# Shaping a helical minibinder against a DUF6993 protein

An isoleucine on a loop of the target offers its branched, nonpolar side chain to a cluster of binder residues. The target is a DUF6993 domain-containing protein from Microbacteriaceae, possibly just one domain of it, and its partner is an 85-residue minibinder.

Target sequence: MVANGTAEQEKPFFDQVNGKLFASNGSANGRDIIDNLVASGFVKADMQVTPDKTSIGGNADSILFSVKIGDSCLLGQHGGAGYESSVQKALANGTCLIGKTRPIDW

Starting binder: SLRLELIAFVQYIHKVVEKAFKKGFISAEQAKMFINYIIGEFSEFLSVAPNPSPSEVKDFYDFLIEEIKAFEEQVDEKKLKKKKQ

Predicted structure:
């Protein structure tokens, strides 16, 4: 991890950390994703994640997650279609993920 | 049908998101990520409930409502009056 790194500078490490998790646990849930990022040095308070379960109680098709670094966001998505990521500017309200997210309360 | 109503609402969400992208409120990648998420959730819903009951339709509709409400708050037009630069 690069000290005081930008989101762009941290993206290769972000992808490496996530890729290793998903290769070893293709069914990683939101808690697994967040805990792995925290263990790797990303700041938990700057994260967002979507729920594990759908509105009717089934497993979500994918989980979106993010880490805010400065005014930018490391964005990740993992599910049946695989893993994708990008670096984007934070939304005007300072958050990273469009839509409803779950609390990171553990 | 109830299923057709859900399809129309998903299409509406897609159009609202595209409009926000074209106005510069969100990036193309943020738009794509959100749309793929919504479509994936709808596809999973239909996989689990191919002939959904009225209760199941309502539950998914409420999910979509919560998603669009959250989105609208994130692109608050009062604070996001940005013109193409």
């Amino acid at each position: 991890m690069v000290a005081n790194g930008t989101a762009e500078q941290e993206k290769p490490f972000f992808d490496q950390v996530n890729g290793k998790l998903f290769a070893s646990n293709g069914s990683a849930n939101g808690r697994d994703i967040i805990d792995n990022l925290v263990a790797s040095g990303f700041v938990k308070a700057d994260m967002q994640v979507t729920p594990d379960k759908t509105s009717i109680g089934g497993n979500a098709d994918s989980i979106l997650f993010s880490v805010k670094i400065g005014d930018s966001c490391l964005l990740g998505q993992h599910g049946g279609a695989g893993y994708e990521s990008s670096v984007q500017k934070a939304l005007a309200n300072g958050t990273c993920l469009i839509g409803k997210t779950r609390p990171i309360d553990w | 049908s109830l299923r057709l109503e859900l399809i129309a609402f998903v299409q509406y969400i897609h159009k609202v998101v595209e409009k926000a992208f074209k106005k510069g409120f969100i990036s193309a990648e943020q738009a794509k990520m959100f749309i793929n998420y919504i479509i994936g959730e709808f596809s999973e819903f239909l996989s689990v409930a191919p002939n959904p009951s009225p209760s199941e339709v309502k539950d998914f509709y409420d999910f979509l409502i919560e998603e669009i409400k959250a989105f609208e708050e994130q692109v608050d037009e009062k604070k996001l009056k940005k013109k193409k630069q």

That isoleucine is target Ile98, met by binder Ile26, Phe34, Phe71 and Gln74. The binder's helix 2 crosses the target's strands and reaches the loop around target Ile56, while helix 3 follows the loop from target Leu91 to Lys100.

All structures here are computed, and every verdict on binding is a prediction drawn from a modelled interface, not a measurement. Each mutant is made from, and compared with, the best design so far, called the working design. Changes come in pairs, so their separate effects can only be inferred.

## 1. Gln30Leu and Val57Leu

The Gln30Leu, Val57Leu mutant shows a predicted loss in affinity. On helix 2, binder Gln30 rests against target Gln88 and hydrogen-bonds to the backbone of Lys89. Leucine cannot make that bond and instead meets target Leu91 and Ile98, apparently a poor trade. Binder position 57, on helix 3, has no lasting contact in either form.

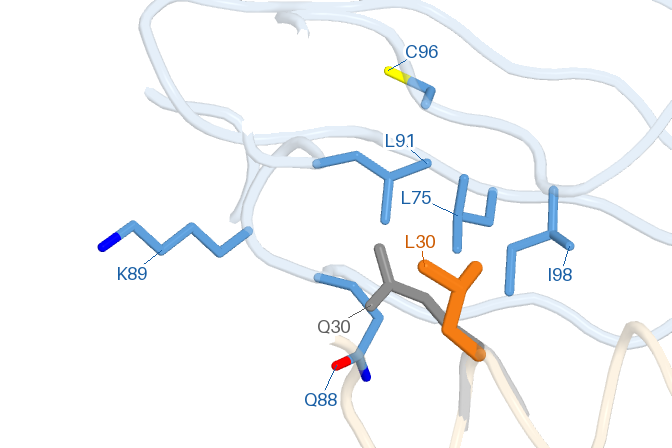
Gln30Leu near target Gln88, Lys89, Leu91 and Ile98, with the old side chain gray, the new one orange and target residues blue. Dashes in these pictures mark polar contacts in a single prediction; the text follows the consensus of the predictions, so the two can differ.

## 2. Phe45Asn and Phe71Tyr

With Phe45Asn and Phe71Tyr, predicted affinity falls sharply. Binder Phe45 on helix 2 covers target Ile56, and binder Phe71 on helix 3 covers target Ile98. The mutant cannot be placed reliably, so its contacts are unknown. Both changes bring polar groups to nonpolar partners, a plausible cost.

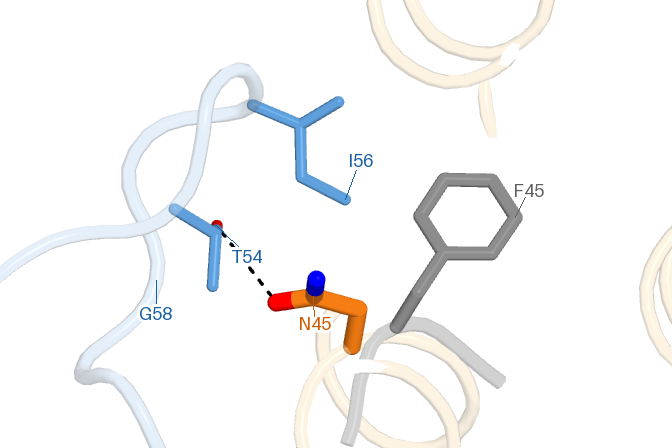
Phe45Asn beside target Thr54, Ile56 and Gly58.

## 3. Glu41Arg and Lys81Ile

Glu41Arg with Lys81Ile tightens the binder's modelled hold. On helix 2, Glu41 touches target Ala60 and bonds to the backbone of Asp61; arginine bonds instead to the backbone of target Pro51 and Ser62. Its guanidinium group suits backbone carbonyls, and removing a negative charge near target Asp61 may also help. Binder Glu44 takes over the bond to that residue's backbone. Position 81 on helix 3 makes no steady contact before or after. Both changes enter the working design.

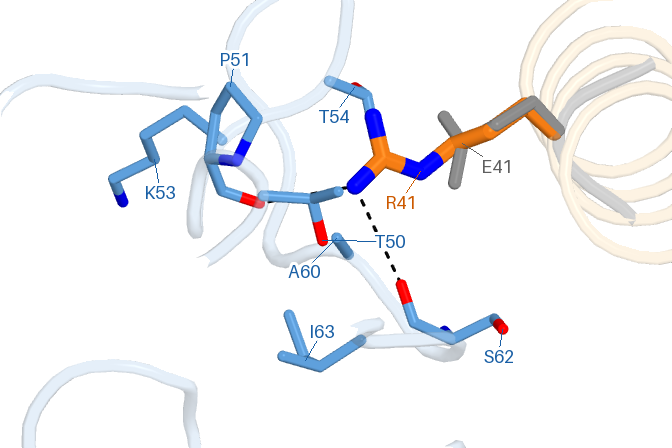
Glu41Arg among target Pro51, Ala60 and Ser62.

## 4. Arg41Lys and Glu44Met

The Arg41Lys, Glu44Met mutant should bind less tightly than the working design. Lysine keeps the bond to target Ser62 and touches Thr54, but loses the bond to Pro51. Methionine, also on helix 2, merely leans on target Asp61, where glutamate bonds to the backbone. The lost hydrogen bonds may explain why keeping a positive charge is not enough.

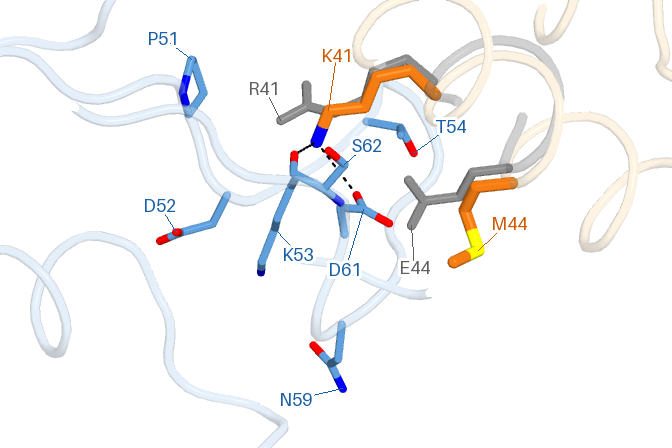
Arg41Lys and Glu44Met near target Pro51, Thr54, Asp61 and Ser62.

## 5. Glu56Lys and Glu67Phe

The prediction for Glu56Lys with Glu67Phe is severely impaired binding. Both sit on helix 3, where Glu56 only grazes target Ile56, while Glu67 lies against target Lys100 and bonds to its backbone. No dependable complex emerges for the mutant. Phenylalanine's side chain cannot supply that bond or complement the lysine's charge, making it the likelier cause.

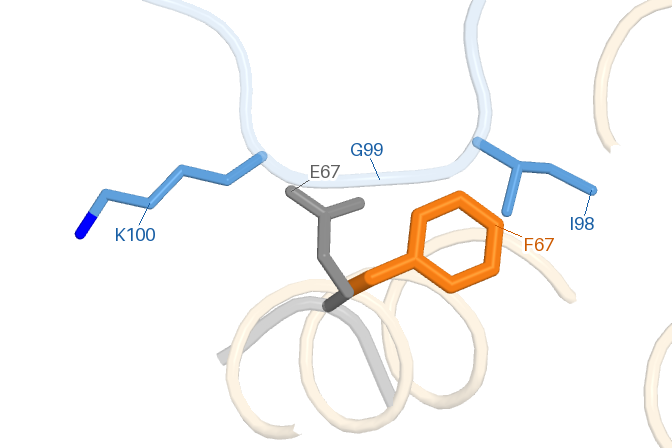
Glu67Phe beside target Ile98, Gly99 and Lys100.

## 6. Glu29Val and Met33Phe

Glu29Val with Met33Phe gives a computed gain in affinity. Both positions face the target's strands from helix 2. In the working design Met33 touches target Leu64 and Leu75; phenylalanine spreads across Leu75, Gly76, Gln77, Glu84 and Ser85, and its backbone bonds to Gln77. A flat ring plausibly fits the space above a glycine.

Valine keeps the glutamate's contact with target Gln88 and adds Ser86. Nearby, binder Lys32 gains a salt bridge to target Glu84. Both changes are carried forward.

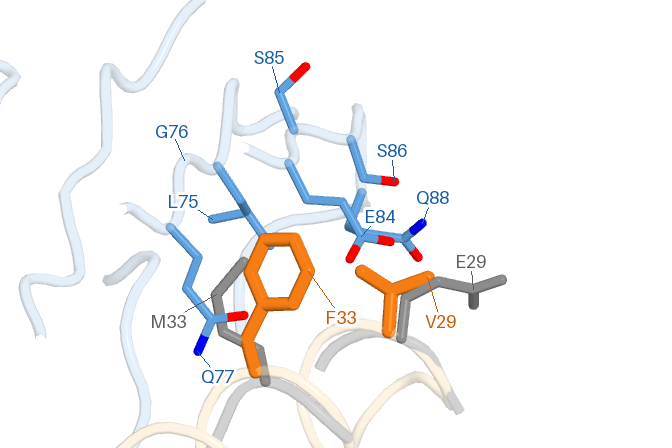
Met33Phe and Glu29Val with target Leu75, Gly76, Gln77, Ser86 and Gln88.

## 7. Val29Ser and Phe34Tyr

With Val29Ser and Phe34Tyr, expected affinity drops. Serine exchanges packing against target Ser86 for a hydrogen bond and stays on Gln88. Tyrosine, further along helix 2, covers target Ile98 and Gly99 as phenylalanine does, though binder Gln30 loses touch with that isoleucine. These contacts explain little; the cost of burying hydroxyl groups is one possibility.

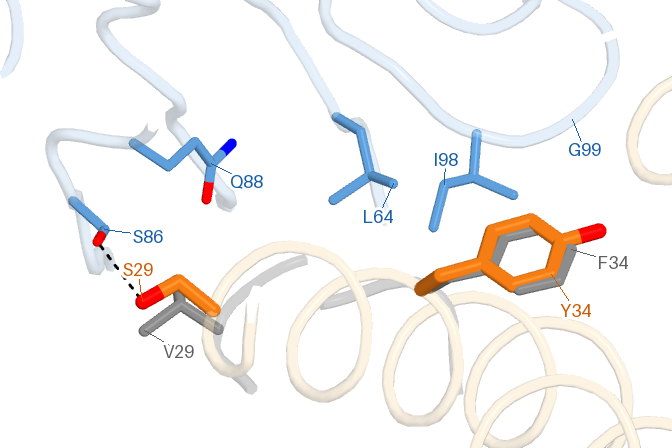
Phe34Tyr and Val29Ser near target Ser86, Gln88, Ile98 and Gly99.

## 8. Glu67His and Gln74Asp

Glu67His with Gln74Asp loosens the predicted hold. Histidine preserves the glutamate's contacts with target Lys100. Binder Gln74, on helix 3, lies against target Leu91 and Ile98 and bonds to the backbone of Leu97 and Gly99. Aspartate gives all this up for a bond to target Asn93, probably because it is shorter and its side chain cannot donate a hydrogen bond.

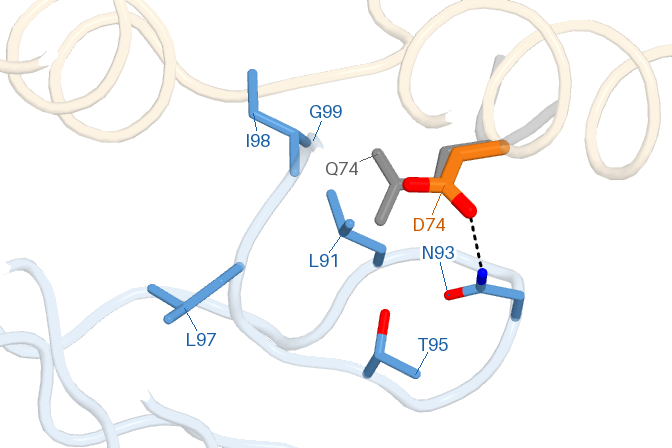
Gln74Asp among target Leu91, Asn93, Leu97, Ile98 and Gly99.

## 9. Phe25Thr and Glu67Lys

The Phe25Thr, Glu67Lys mutant is expected to bind far less tightly. Phe25, in a binder loop, only brushes target Leu91, whereas binder Glu67 engages target Lys100. Setting lysine against lysine suggests repulsion, but the mutant's placement is too uncertain to confirm it, and losing the ring could also disturb the binder's fold.

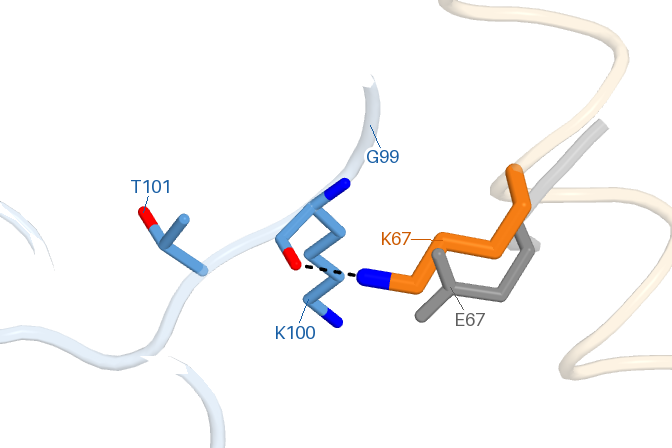
Glu67Lys beside target Gly99, Lys100 and Thr101.

## 10. Phe33Leu and Arg41Trp

Modelling Phe33Leu with Arg41Trp gives greatly impaired binding. Leucine contacts target Leu64, Leu75 and Gln77 but lacks the ring's reach over Gly76, Glu84 and Ser85, and the salt bridge from binder Lys32 disappears. Tryptophan lies on target Pro51, Lys53 and Thr54 without arginine's backbone bonds. Helix 2 seems to lose both strand coverage and polar anchoring.

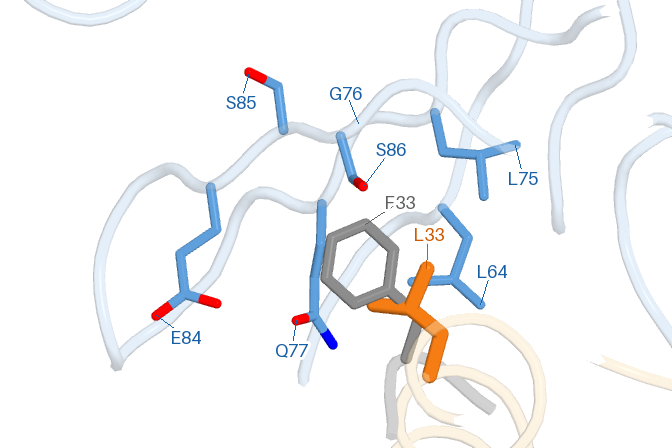
Phe33Leu with target Leu64, Leu75, Gly76, Gln77 and Glu84.

## 11. Phe60Met and Ala70Asn

Phe60Met with Ala70Asn brings a large predicted loss in affinity. On helix 3, Ala70 sits snugly against target Gly99 and Lys100, which the larger asparagine hardly touches. This suggests that only a small side chain permits a close approach. Binder Phe33 also loses its backbone bond to target Gln77. Binder position 60 skims target Ser55 in either form, so any effect there is probably indirect.

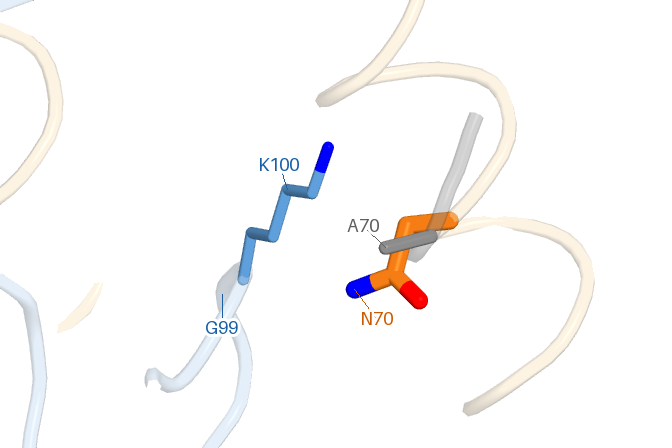
Ala70Asn beside target Gly99 and Lys100.

## 12. Phe34Tyr and Arg41Phe

With Phe34Tyr and Arg41Phe, computed affinity falls. Tyrosine keeps target Ile98 but loses Gly99. The ring at binder position 41 meets target Thr54 and Ala60, with no bonds to Pro51 or Ser62. As with tryptophan, packing appears to be a weak substitute for hydrogen bonding on this loop.

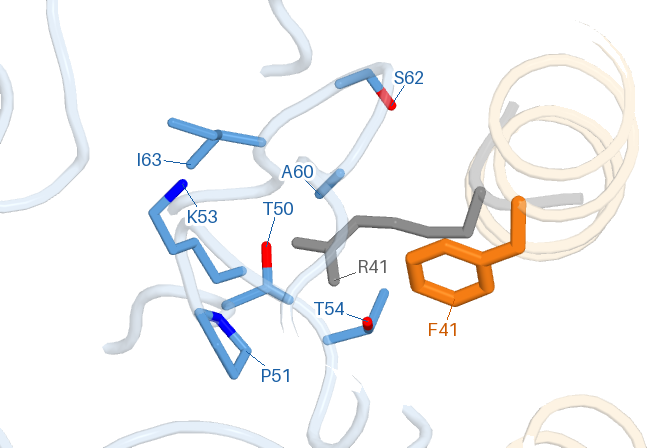
Arg41Phe among target Pro51, Thr54, Ala60 and Ser62.

## 13. Phe63Glu and Glu67Tyr

Phe63Glu with Glu67Tyr leaves the modelled hold much looser. On helix 3, Phe63 scarcely reaches target Ser55, while glutamate hydrogen-bonds to it and touches Thr54. Tyrosine rests on target Gly99 and Lys100 but forfeits the backbone bond. Binder Arg41 and Glu44 also lose their bonds to target Ser62 and Asp61, respectively. The new contacts apparently cannot repay these losses, and a charge in place of Phe63 may unsettle the binder's own packing.

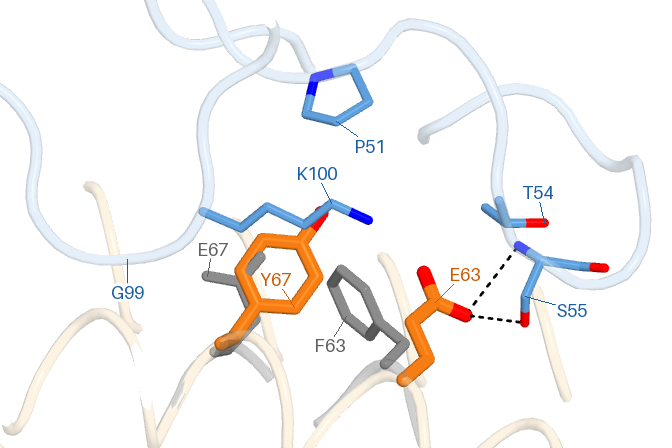
Glu67Tyr and Phe63Glu near target Thr54, Ser55, Gly99 and Lys100.

## 14. Lys32Phe and Tyr37Val

The Lys32Phe, Tyr37Val mutant is predicted to bind much less tightly. On helix 2, phenylalanine removes the salt bridge to target Glu84 and finds no lasting partner. Binder Tyr37 spans target Thr50, Ser62 and Leu64, of which the short valine retains only Leu64. Lost charge pairing and lost coverage could both contribute.

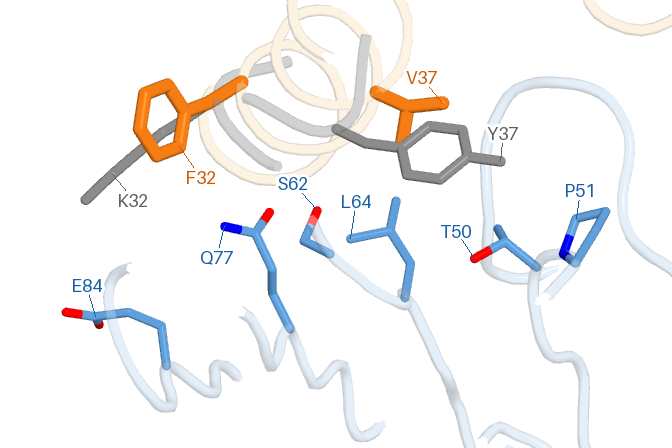
Tyr37Val and Lys32Phe with target Thr50, Ser62, Leu64 and Glu84.

## 15. Phe60Asn and Gln74Arg

For Phe60Asn with Gln74Arg, the prediction is strongly impaired binding. Asparagine gives up a faint contact with target Ser55. Arginine bonds to target Thr101 and, through its own backbone, to Asn93, but abandons glutamine's packing and its bonds to target Leu97 and Gly99. Taken with the aspartate mutant, this suggests that a neutral amide of glutamine's length fits this loop.

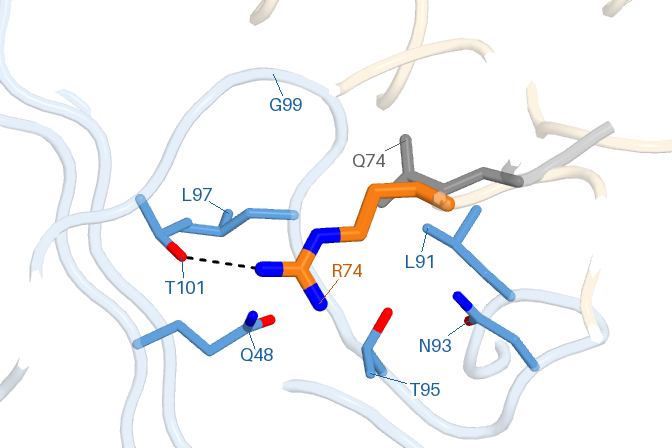
Gln74Arg among target Asn93, Leu97, Gly99 and Thr101.

## 16. Phe33Arg and Asn36Thr

Phe33Arg with Asn36Thr shows a large computed loss in affinity. On helix 2, Asn36 makes only glancing contact with target Ser62 and Gln77, while Phe33 covers the strands around target Gly76. There is no trustworthy structure of this complex, but replacing a broad nonpolar ring with a charge is a likely cause.

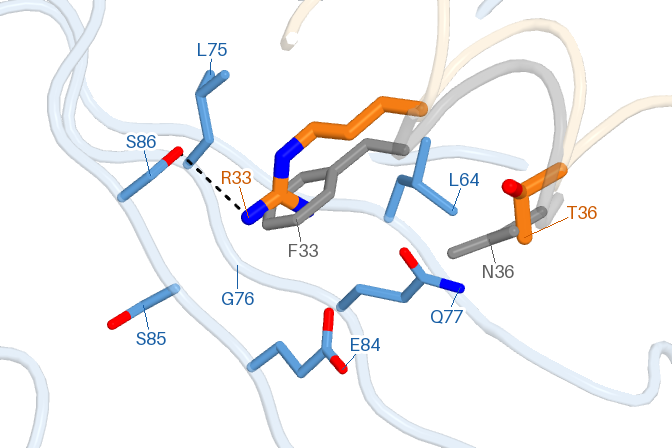
Phe33Arg and Asn36Thr near target Leu75, Gly76, Gln77 and Glu84.

## 17. Val29Ile and Arg41Tyr

With Val29Ile and Arg41Tyr, predicted affinity falls steeply. Isoleucine keeps target Ser86 but loses Gln88. Tyrosine lies against target Thr54 and bonds to Ser55, replacing arginine's bonds to Pro51 and Ser62. As with the other aromatics at position 41, binder Tyr37 loses contact with target Ser62, hinting that a ring here disturbs its neighbours.

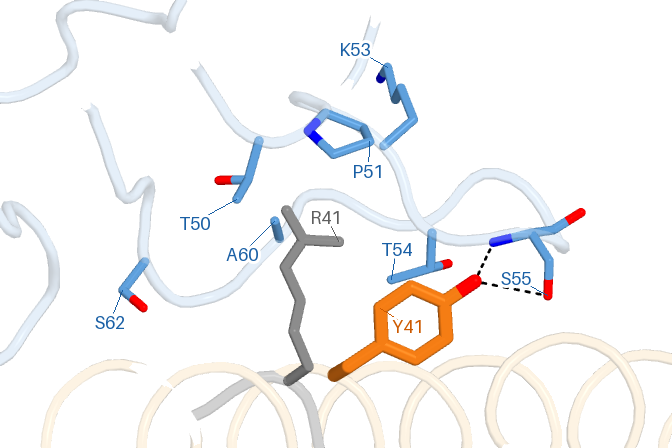
Arg41Tyr among target Pro51, Thr54, Ser55 and Ser62.

## 18. Ser53Thr and Lys78Leu

Ser53Thr with Lys78Leu makes the predicted hold tighter. Position 53, in a binder loop, has no steady target contact either way. Neither does Lys78, late in helix 3, but leucine there settles against target Leu91, Ala92 and Asn93, probably helping by extending the nonpolar interface. Binder Gln30 shifts from target Gln88 and Ile98 to Leu91 and gains a bond to the backbone of Cys96. Both changes are kept.

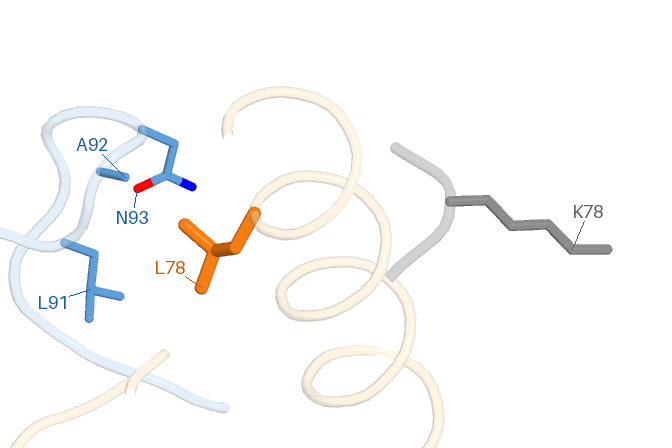
Lys78Leu beside target Leu91, Ala92 and Asn93, with the old binder laid onto the new pose.

## The resulting design

The best design is mutant 18, which carries Glu29Val, Met33Phe, Glu41Arg, Ser53Thr, Lys78Leu and Lys81Ile. It is predicted to bind far better than the starting binder, and its interface is modelled with confidence.

Final binder: SLRLELIAFVQYIHKVVEKAFKKGFISAVQAKFFINYIIGRFSEFLSVAPNPTPSEVKDFYDFLIEEIKAFEEQVDELKLIKKKQ

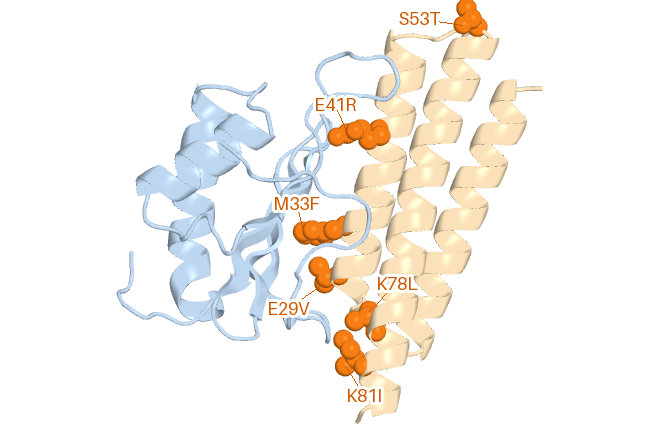
The whole final complex, with the target pale blue, the binder pale orange and side chains that differ from the start as orange spheres.

## What this target wants from a binder

Over the target's strands, the predictions favor broad aromatic side chains on helix 2: binder Phe33 above target Gly76, and binder Tyr37 reaching from target Leu64 to Thr50. Around them, they favor a compact valine at binder position 29, a hydrogen-bonding glutamine at 30, and a lysine at 32 to pair with target Glu84.

Along the target's loops, they favor side chains that bond to the backbone. Binder Arg41 serves target Pro51 and Ser62, binder Glu44 serves target Asp61, binder Glu67 serves target Lys100, and binder Gln74 serves target Leu97 and Gly99. Nonpolar residues complete the fit: binder Phe34 and Phe71 on target Ile98, binder Phe45 on target Ile56, the binder's small Ala70 against target Gly99, and binder Leu78 by target Leu91.

The predictions argue against aromatics at binder positions 41 and 67, lysine at 67, charged residues at 74, smaller aliphatic residues at 33 and 37, arginine at 33, and added polarity at 34, 45, 70 and 71. Because each of these was tried alongside another change, the advice is firmest where several mutants agree, at positions 33, 41, 67 and 74.